Fitting a nanobody to the UPF0250 protein S7S_13685

The surface this nanobody covers combines beta strands, the side of a helix and the N-terminal stretch of its target, the UPF0250 protein S7S_13685 from Alcanivoracaceae. All structures and binding outcomes here are computed predictions, and none has been measured.

Target sequence: MTINEHLWEFPHAMTLKVMGATDSPIHDVVVAVLTEHAPEFDPDSDVHVTPSSKGNFVSVNAKVVMQHREQVEAIYAALNASPHVKVVF

Starting nanobody: QVQLVESGGGLVQAGGSLRLSCAASRYTLSTYSAAWFRRAPGKEREFVAAITRDGEFTYYADSVKGRFTISRDHAKNTVSLQMNSLRPEDTAVYYCAIVEGGFITPIPGFYSYWGQGTRVTVSA

Modelled complex:
Amino acid sequence: MTINEHLWEFPHAMTLKVMGATDSPIHDVVVAVLTEHAPEFDPDSDVHVTPSSKGNFVSVNAKVVMQHREQVEAIYAALNASPHVKVVF
Amino acid sequence: QVQLVESGGGLVQAGGSLRLSCAASRYTLSTYSAAWFRRAPGKEREFVAAITRDGEFTYYADSVKGRFTISRDHAKNTVSLQMNSLRPEDTAVYYCAIVEGGFITPIPGFYSYWGQGTRVTVSA
């Protein structure tokens, strides 16, 4: 997929919120994607998991600094390829 | 080239309803997740609602939750926004936006294609 680059300023620090089913491997999916595509990402300090209000889903909240368009597109393409990813904020 | 066309805007009194529609010519929306954004005069573009390509998940801004309903119709190749209990602060140009993929986001920079917008005016 292609992002709308003119709506972005790089570097862009953000919290990426990724939701999937409780008991899915969603945390491991997000960590793997960000470890591959965001070299300064630290899974010990940059990510935390919170349950949804009803407990059927969890939100993986990952701090990331996006450096350029191709990195953003690669991260979102990898997340989109996972059947465990239901929503990305 | 993809062209998204919004329709259904207009002038309505507070408490009234409108239904917005978003359609694409020569392009199926079935592989795209969709969202509505709005821009009020003098304000930044804000997220309103989104729906996944399969319709399984929807997400709403707090300001519209319970009043607005996003839906899609694959047979008609449309995405719609039913707006009930309209308030003057809902006055804005409403934009349809789409992104290929199975998930949604309130962040405008992730949407690849945008319509030109439809104006909604809610009078007191």

Numbering is sequential along each chain and follows no antibody scheme. At the start, the binder's CDR3 loop pairs backbone to backbone with target V88 and lays its own F103 and F110 against target Y76, while CDR2 rests on the strands. Each variant is made from, and compared with, the best design so far, called the parent sequence. Mutations are always in the binder.

Q: Binder F57 rests on the target's own F57, K86 and V87, and binder F103 on target Y76, N80, V87 and V88. What does F57E/F103L do?

A: The variant ranks about the same and is not kept. The glutamate only grazes target F57, but the leucine sits against target Y76, L79, N80 and V88, and binder I107 reaches target W8, which may compensate.

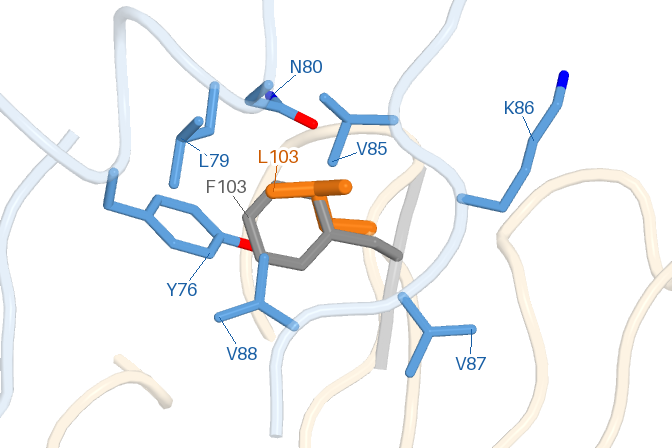
F103L beside target Y76, L79, N80 and V88, with the old side chain gray, the new one orange and target residues blue. Here and below, any dashes link polar atoms that lie close in one sampled model; some don't hold up in repeat predictions, and the text doesn't count them.

Q: What about F57Y alone, which adds a hydroxyl to the ring lying on target F57, K86 and V87?

A: It is predicted to be harmless, with no gain, so the parent sequence stands. Tyrosine still covers target F57 and K86, suggesting that either ring serves.

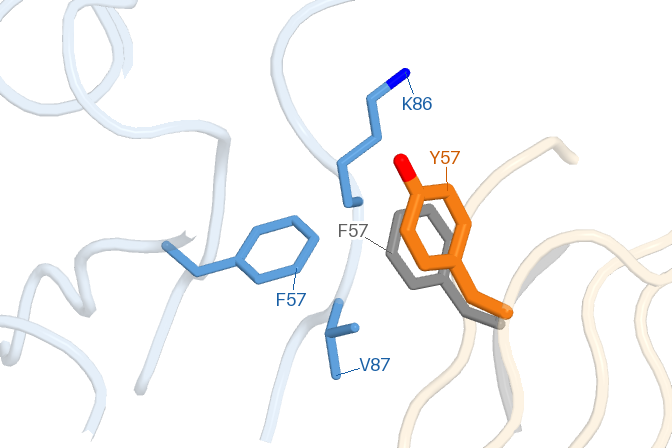
F57Y with target F57, K86 and V87.

Q: Binder Y59 touches target F89, and binder F110 touches target W8, V72 and Y76. How does changing both along with the previous position, in F57Y/Y59E/F110Y, fare?

A: It ranks about level and is set aside. Binder Y57 only brushes target V87, the glutamate stays on target F89, and binder Y110 trades its packing for a hydrogen bond to target N80. Added CDR3 contacts with target K86 may balance the losses.

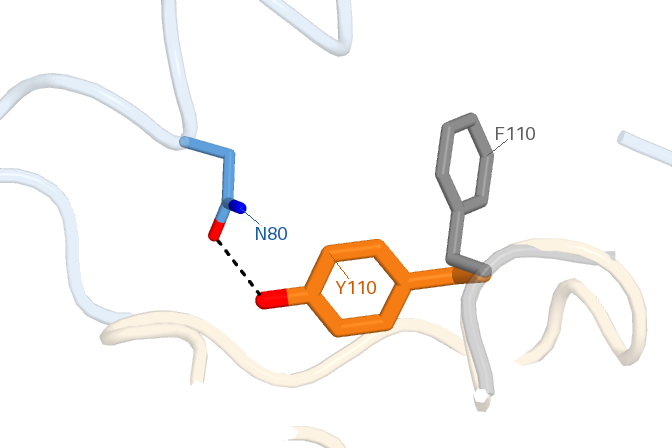
F110Y near target N80, with the old binder laid onto the new pose.

Q: Binder G101 grazes target N80, while binder I104 touches target V87 and pairs with the backbone of V88. What happens when both grow and the CDR2 phenylalanine changes too, in F57M/G101Q/I104F?

A: The variant ranks lower and is dropped. It cannot be placed reliably on the target, so there are no contacts to explain why.

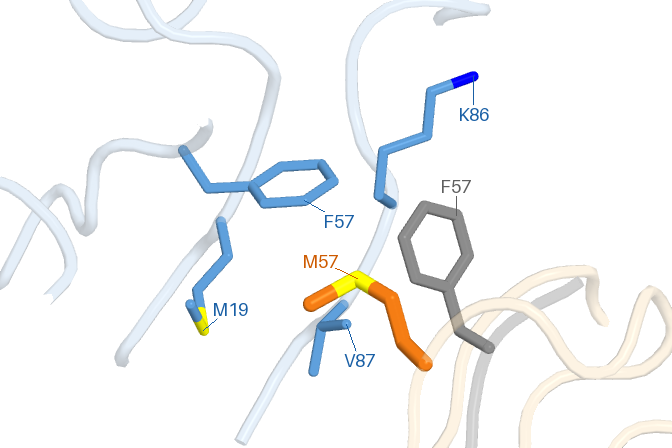
F57M with target M19, F57, K86 and V87.

Q: F103R/I104L/F110R puts arginines in place of the rings on target Y76 and reshapes the side chain on target V87. What follows?

A: This is a poorer predicted binder, and its position on the target is uncertain. Burying charge in a largely nonpolar patch is plausibly costly, though no single mutation can be blamed.

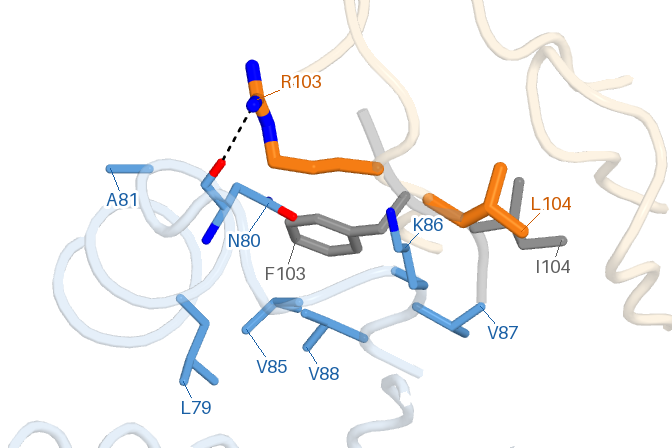
F103R/I104L near target L79, N80, V87 and V88.

Q: Binder T105 hydrogen-bonds to target V88, and the backbone of binder G109 to target N4 and W8. How does F103Y/T105M/G109H, which also alters a ring on target Y76, compare?

A: The combination is predicted to be harmful. No dependable binding geometry emerges, so crowding of those hydrogen bonds by larger side chains is only a guess.

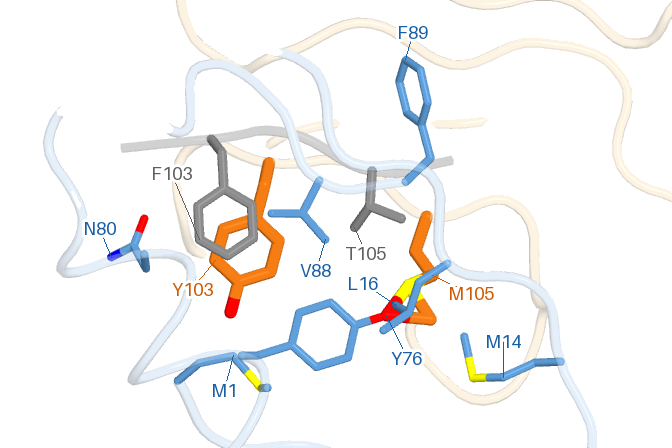
F103Y/T105M among target M14, Y76, N80, V88 and F89.

Q: Binder I104 and I107 lie on target V87 and F89, respectively. What comes of I104V/I107F?

A: The ranking hardly moves, and both isoleucines stay. The replacements keep the same partners, and the valine adds a backbone hydrogen bond to target K86. Both sites seem to accept some variation in hydrophobic size.

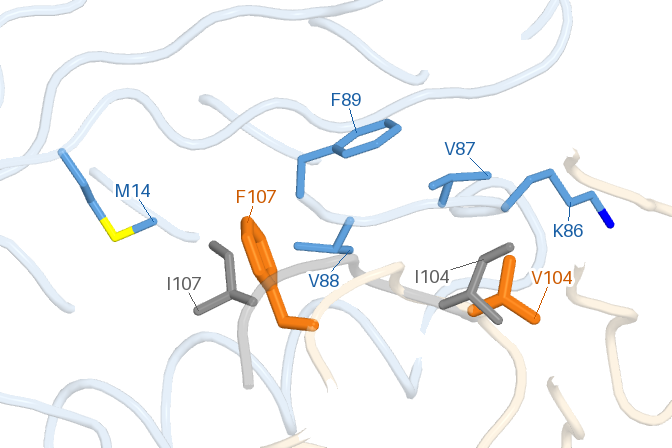
I104V/I107F with target M14, K86, V87, V88 and F89.

Q: What does F103Y do by itself, at the ring touching target Y76, N80, V87 and V88?

A: It is predicted to be neutral and is not adopted. Tyrosine meets target M1, Y76, N80 and V88, much as phenylalanine does. The earlier drop with F103Y/T105M/G109H therefore probably involves the other mutations.

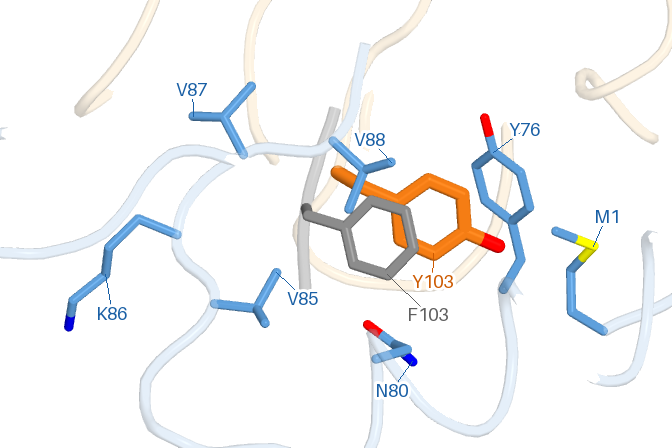
F103Y beside target M1, Y76, N80 and V88.

Q: Y59L/G109V replaces the tyrosine on target F89 and the glycine bonded to target N4 and W8. Where does it rank?

A: About even with the parent sequence, which stays. Leucine keeps the contact with target F89. Valine loses the glycine's hydrogen bonds but leans on target I3 and N4, perhaps a fair exchange.

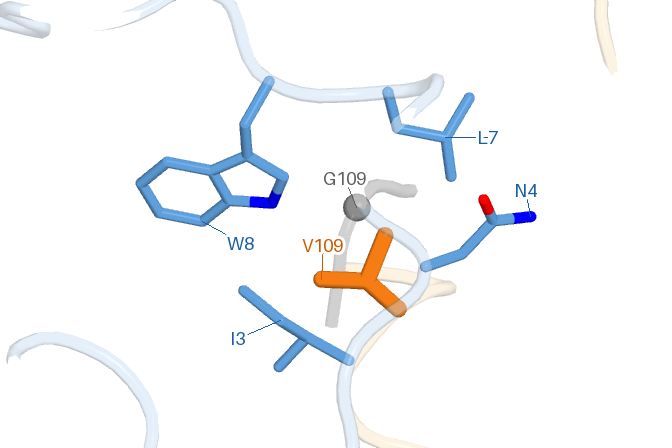
G109V with target I3, N4, L7 and W8.

Q: Binder I107 makes a nonpolar contact with target F89. What is the effect of I107R?

A: The variant ranks higher and becomes the parent sequence. Arginine still lies against target F89 and also hydrogen-bonds to its backbone, so a long chain with a polar tip probably suits this pose. Nearby, binder F103 gains target M1 and K86, and binder I104 adds a backbone bond to target K86.

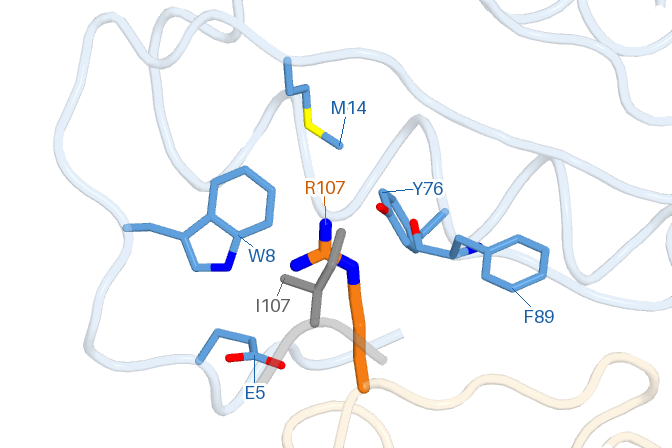
I107R among target E5, W8, M14, Y76 and F89.

Q: Binder F103 now touches target M1, L79, N80, V85, K86 and V88, and binder P106 rests on target F89. How does F103I/P106Y do?

A: It ranks lower and is discarded. The isoleucine keeps only target L79, N80 and V88, while the tyrosine stays on target F89. Despite gains elsewhere, binder I104, T105 and R107 lose hydrogen bonds to the target's last strand, which may account for the drop.

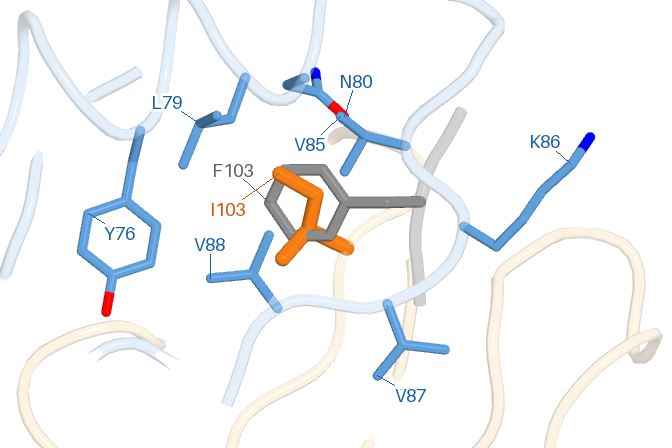
F103I with target Y76, L79, N80 and V88.

Q: Binder F57 lies on target F57, K86 and V87, and binder I104 touches target V87 while pairing with K86 and V88. What about F57E/I104L?

A: This is a far poorer predicted binder, with no trustworthy placement. F57E was tolerated alongside F103L in the starting design, so suspicion falls on I104L or the combination. Losing beta branching, which favors an extended backbone, could weaken the strand pairing.

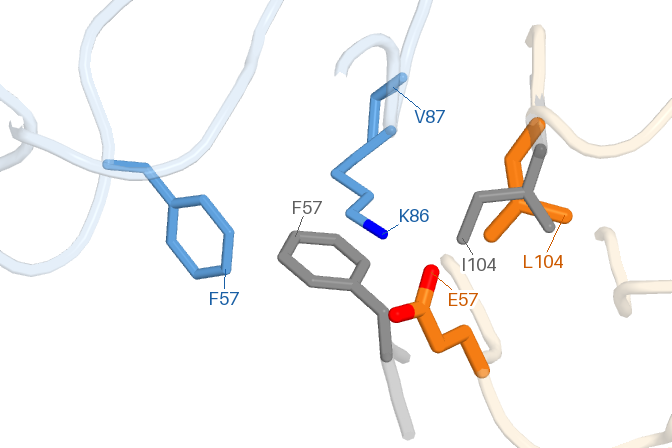
F57E/I104L near target F57, K86 and V87.

Q: The backbone of binder G102 bonds to target N80, binder F103 spans the target's helix and last strand, and binder F110 now touches target M1, I3 and Y76. What does G102L/F103I/F110V bring?

A: It is a better predicted binder, and all three mutations carry forward. The leucine keeps the bond to target N80, touches V85 and pairs with the backbone of V88. The isoleucine sits on target Y76, and the valine on target W8 and Y76. Binder T52, E100 and I104 gain target V87, N80 and F89, respectively, while some older strand contacts go. The loop appears to reseat as a whole, so no one mutation earns the credit.

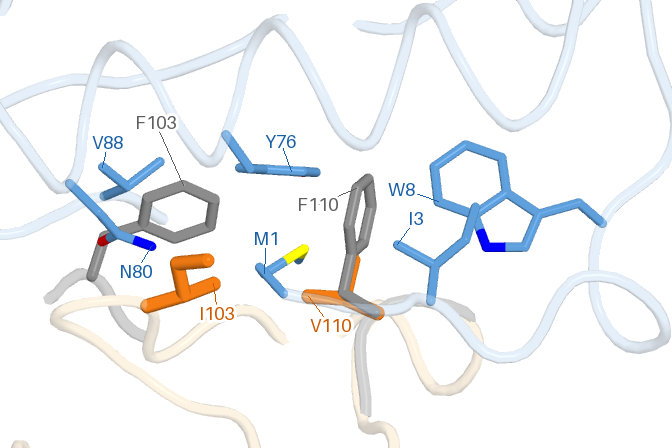
F103I/F110V near target W8, Y76, N80 and V88, with the old binder laid onto the new pose.

Q: Binder L102 rests on target V85, and binder R107 now touches target M14 and bonds to the backbone of target T15. How does L102M/R107L fare?

A: The pair is predicted to be helpful and gives the new parent sequence. Methionine keeps the backbone bonds to target N80 and V88 and lies along K86. Leucine stays on target M14, and binder framework residue W114 reaches target L7. Better nonpolar fit is a possible reason.

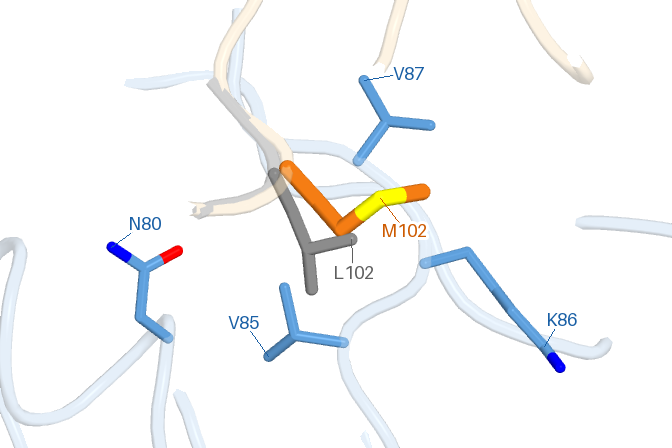
L102M with target N80, V85, K86 and V87.

Q: Binder G101 makes only glancing contact with target N80. What happens with G101S?

A: The variant ranks far lower and is rejected. Serine hardly touches target N80 either, but binder E100, V110 and S112 lose their contacts with target N80, W8 and T2, respectively, though others form. Glycine may permit a backbone shape that the loop depends on.

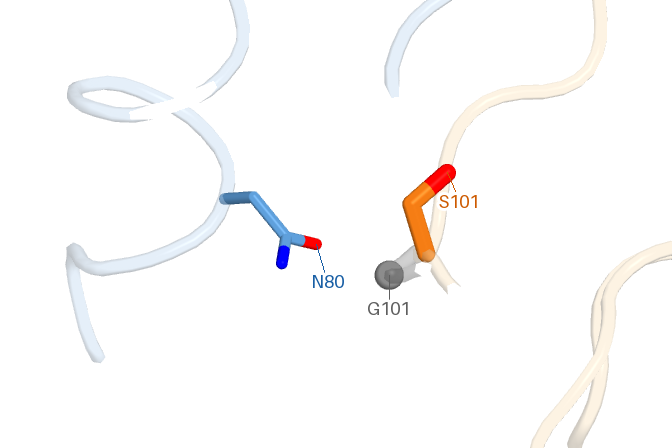
G101S beside target N80.

Q: Binder L107 sits on target M14. What does restoring arginine, with L107R, do?

A: It is predicted to be harmful, so leucine stays. Arginine touches target M14 and regains the backbone bond to T15, but not the one to F89 that accompanied its earlier advantage. In the reseated loop, its hydrogen bond may not repay the cost of taking a charge partly out of water.

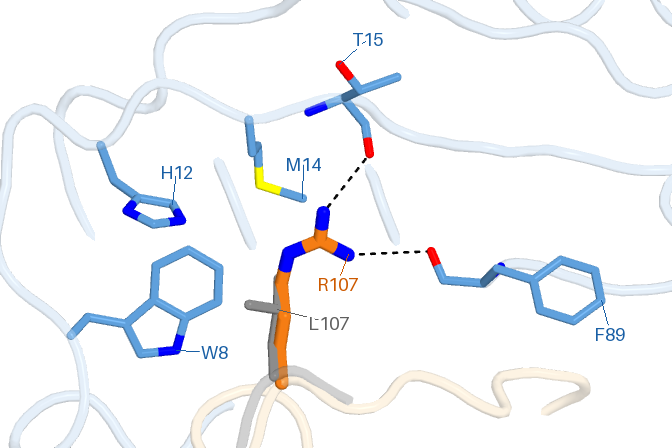
L107R among target W8, H12, M14, T15 and F89.

Q: Binder T105 now lies on target F89, and binder P108 just brushes target L7. Where does T105V/P108T land?

A: It ranks lower, leaving the parent sequence unchanged. Valine touches target Y76, V88 and F89, and the new threonine still only skims target L7. Some contacts appear elsewhere, but binder F57 loses target M19 and binder W114 loses target L7. Removing proline may loosen the loop, although the two mutations cannot be separated.

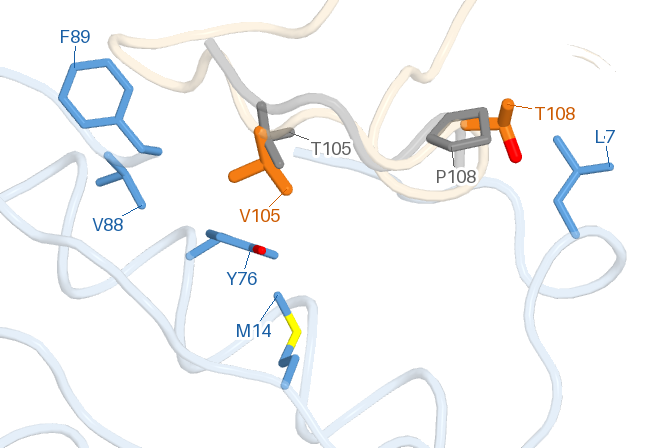
T105V/P108T with target L7, M14, Y76, V88 and F89.

The best design overall carries G102M/F103I/I107L/F110V. It ranks far higher than the start, and its interface is predicted with confidence.

Final nanobody: QVQLVESGGGLVQAGGSLRLSCAASRYTLSTYSAAWFRRAPGKEREFVAAITRDGEFTYYADSVKGRFTISRDHAKNTVSLQMNSLRPEDTAVYYCAIVEGMIITPLPGVYSYWGQGTRVTVSA

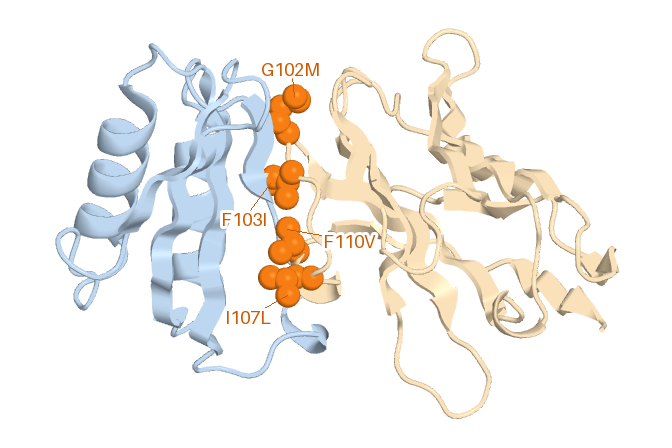
The whole final complex, with the target pale blue, the binder pale orange and side chains that differ from the start as orange spheres.

The predictions favor a CDR3 that pairs with the target's last strand and surrounds that pairing with moderately sized nonpolar side chains. Binder M102 and I104 make the backbone bonds to target V88, and binder E100 and M102 bond to target N80. Binder I103 and V110 cover target Y76, with the valine also on W8, an arrangement that arrives together with a larger residue at binder position 102. In this pose, leucine is favored over arginine at binder position 107, against target M14. From CDR2, binder F57 covers target M19, F57 and V87, and binder Y59 covers target F89, though both tolerate some substitutions in the starting design.

The predictions also favor keeping glycine at binder position 101, a beta-branched residue at 104, and T105 with the prolines at 106 and 108, although only the glycine is tested alone. They argue against combinations that put arginines at binder positions 103 and 110, and against judging a mutation by its own contacts when the rest of the loop may shift around it.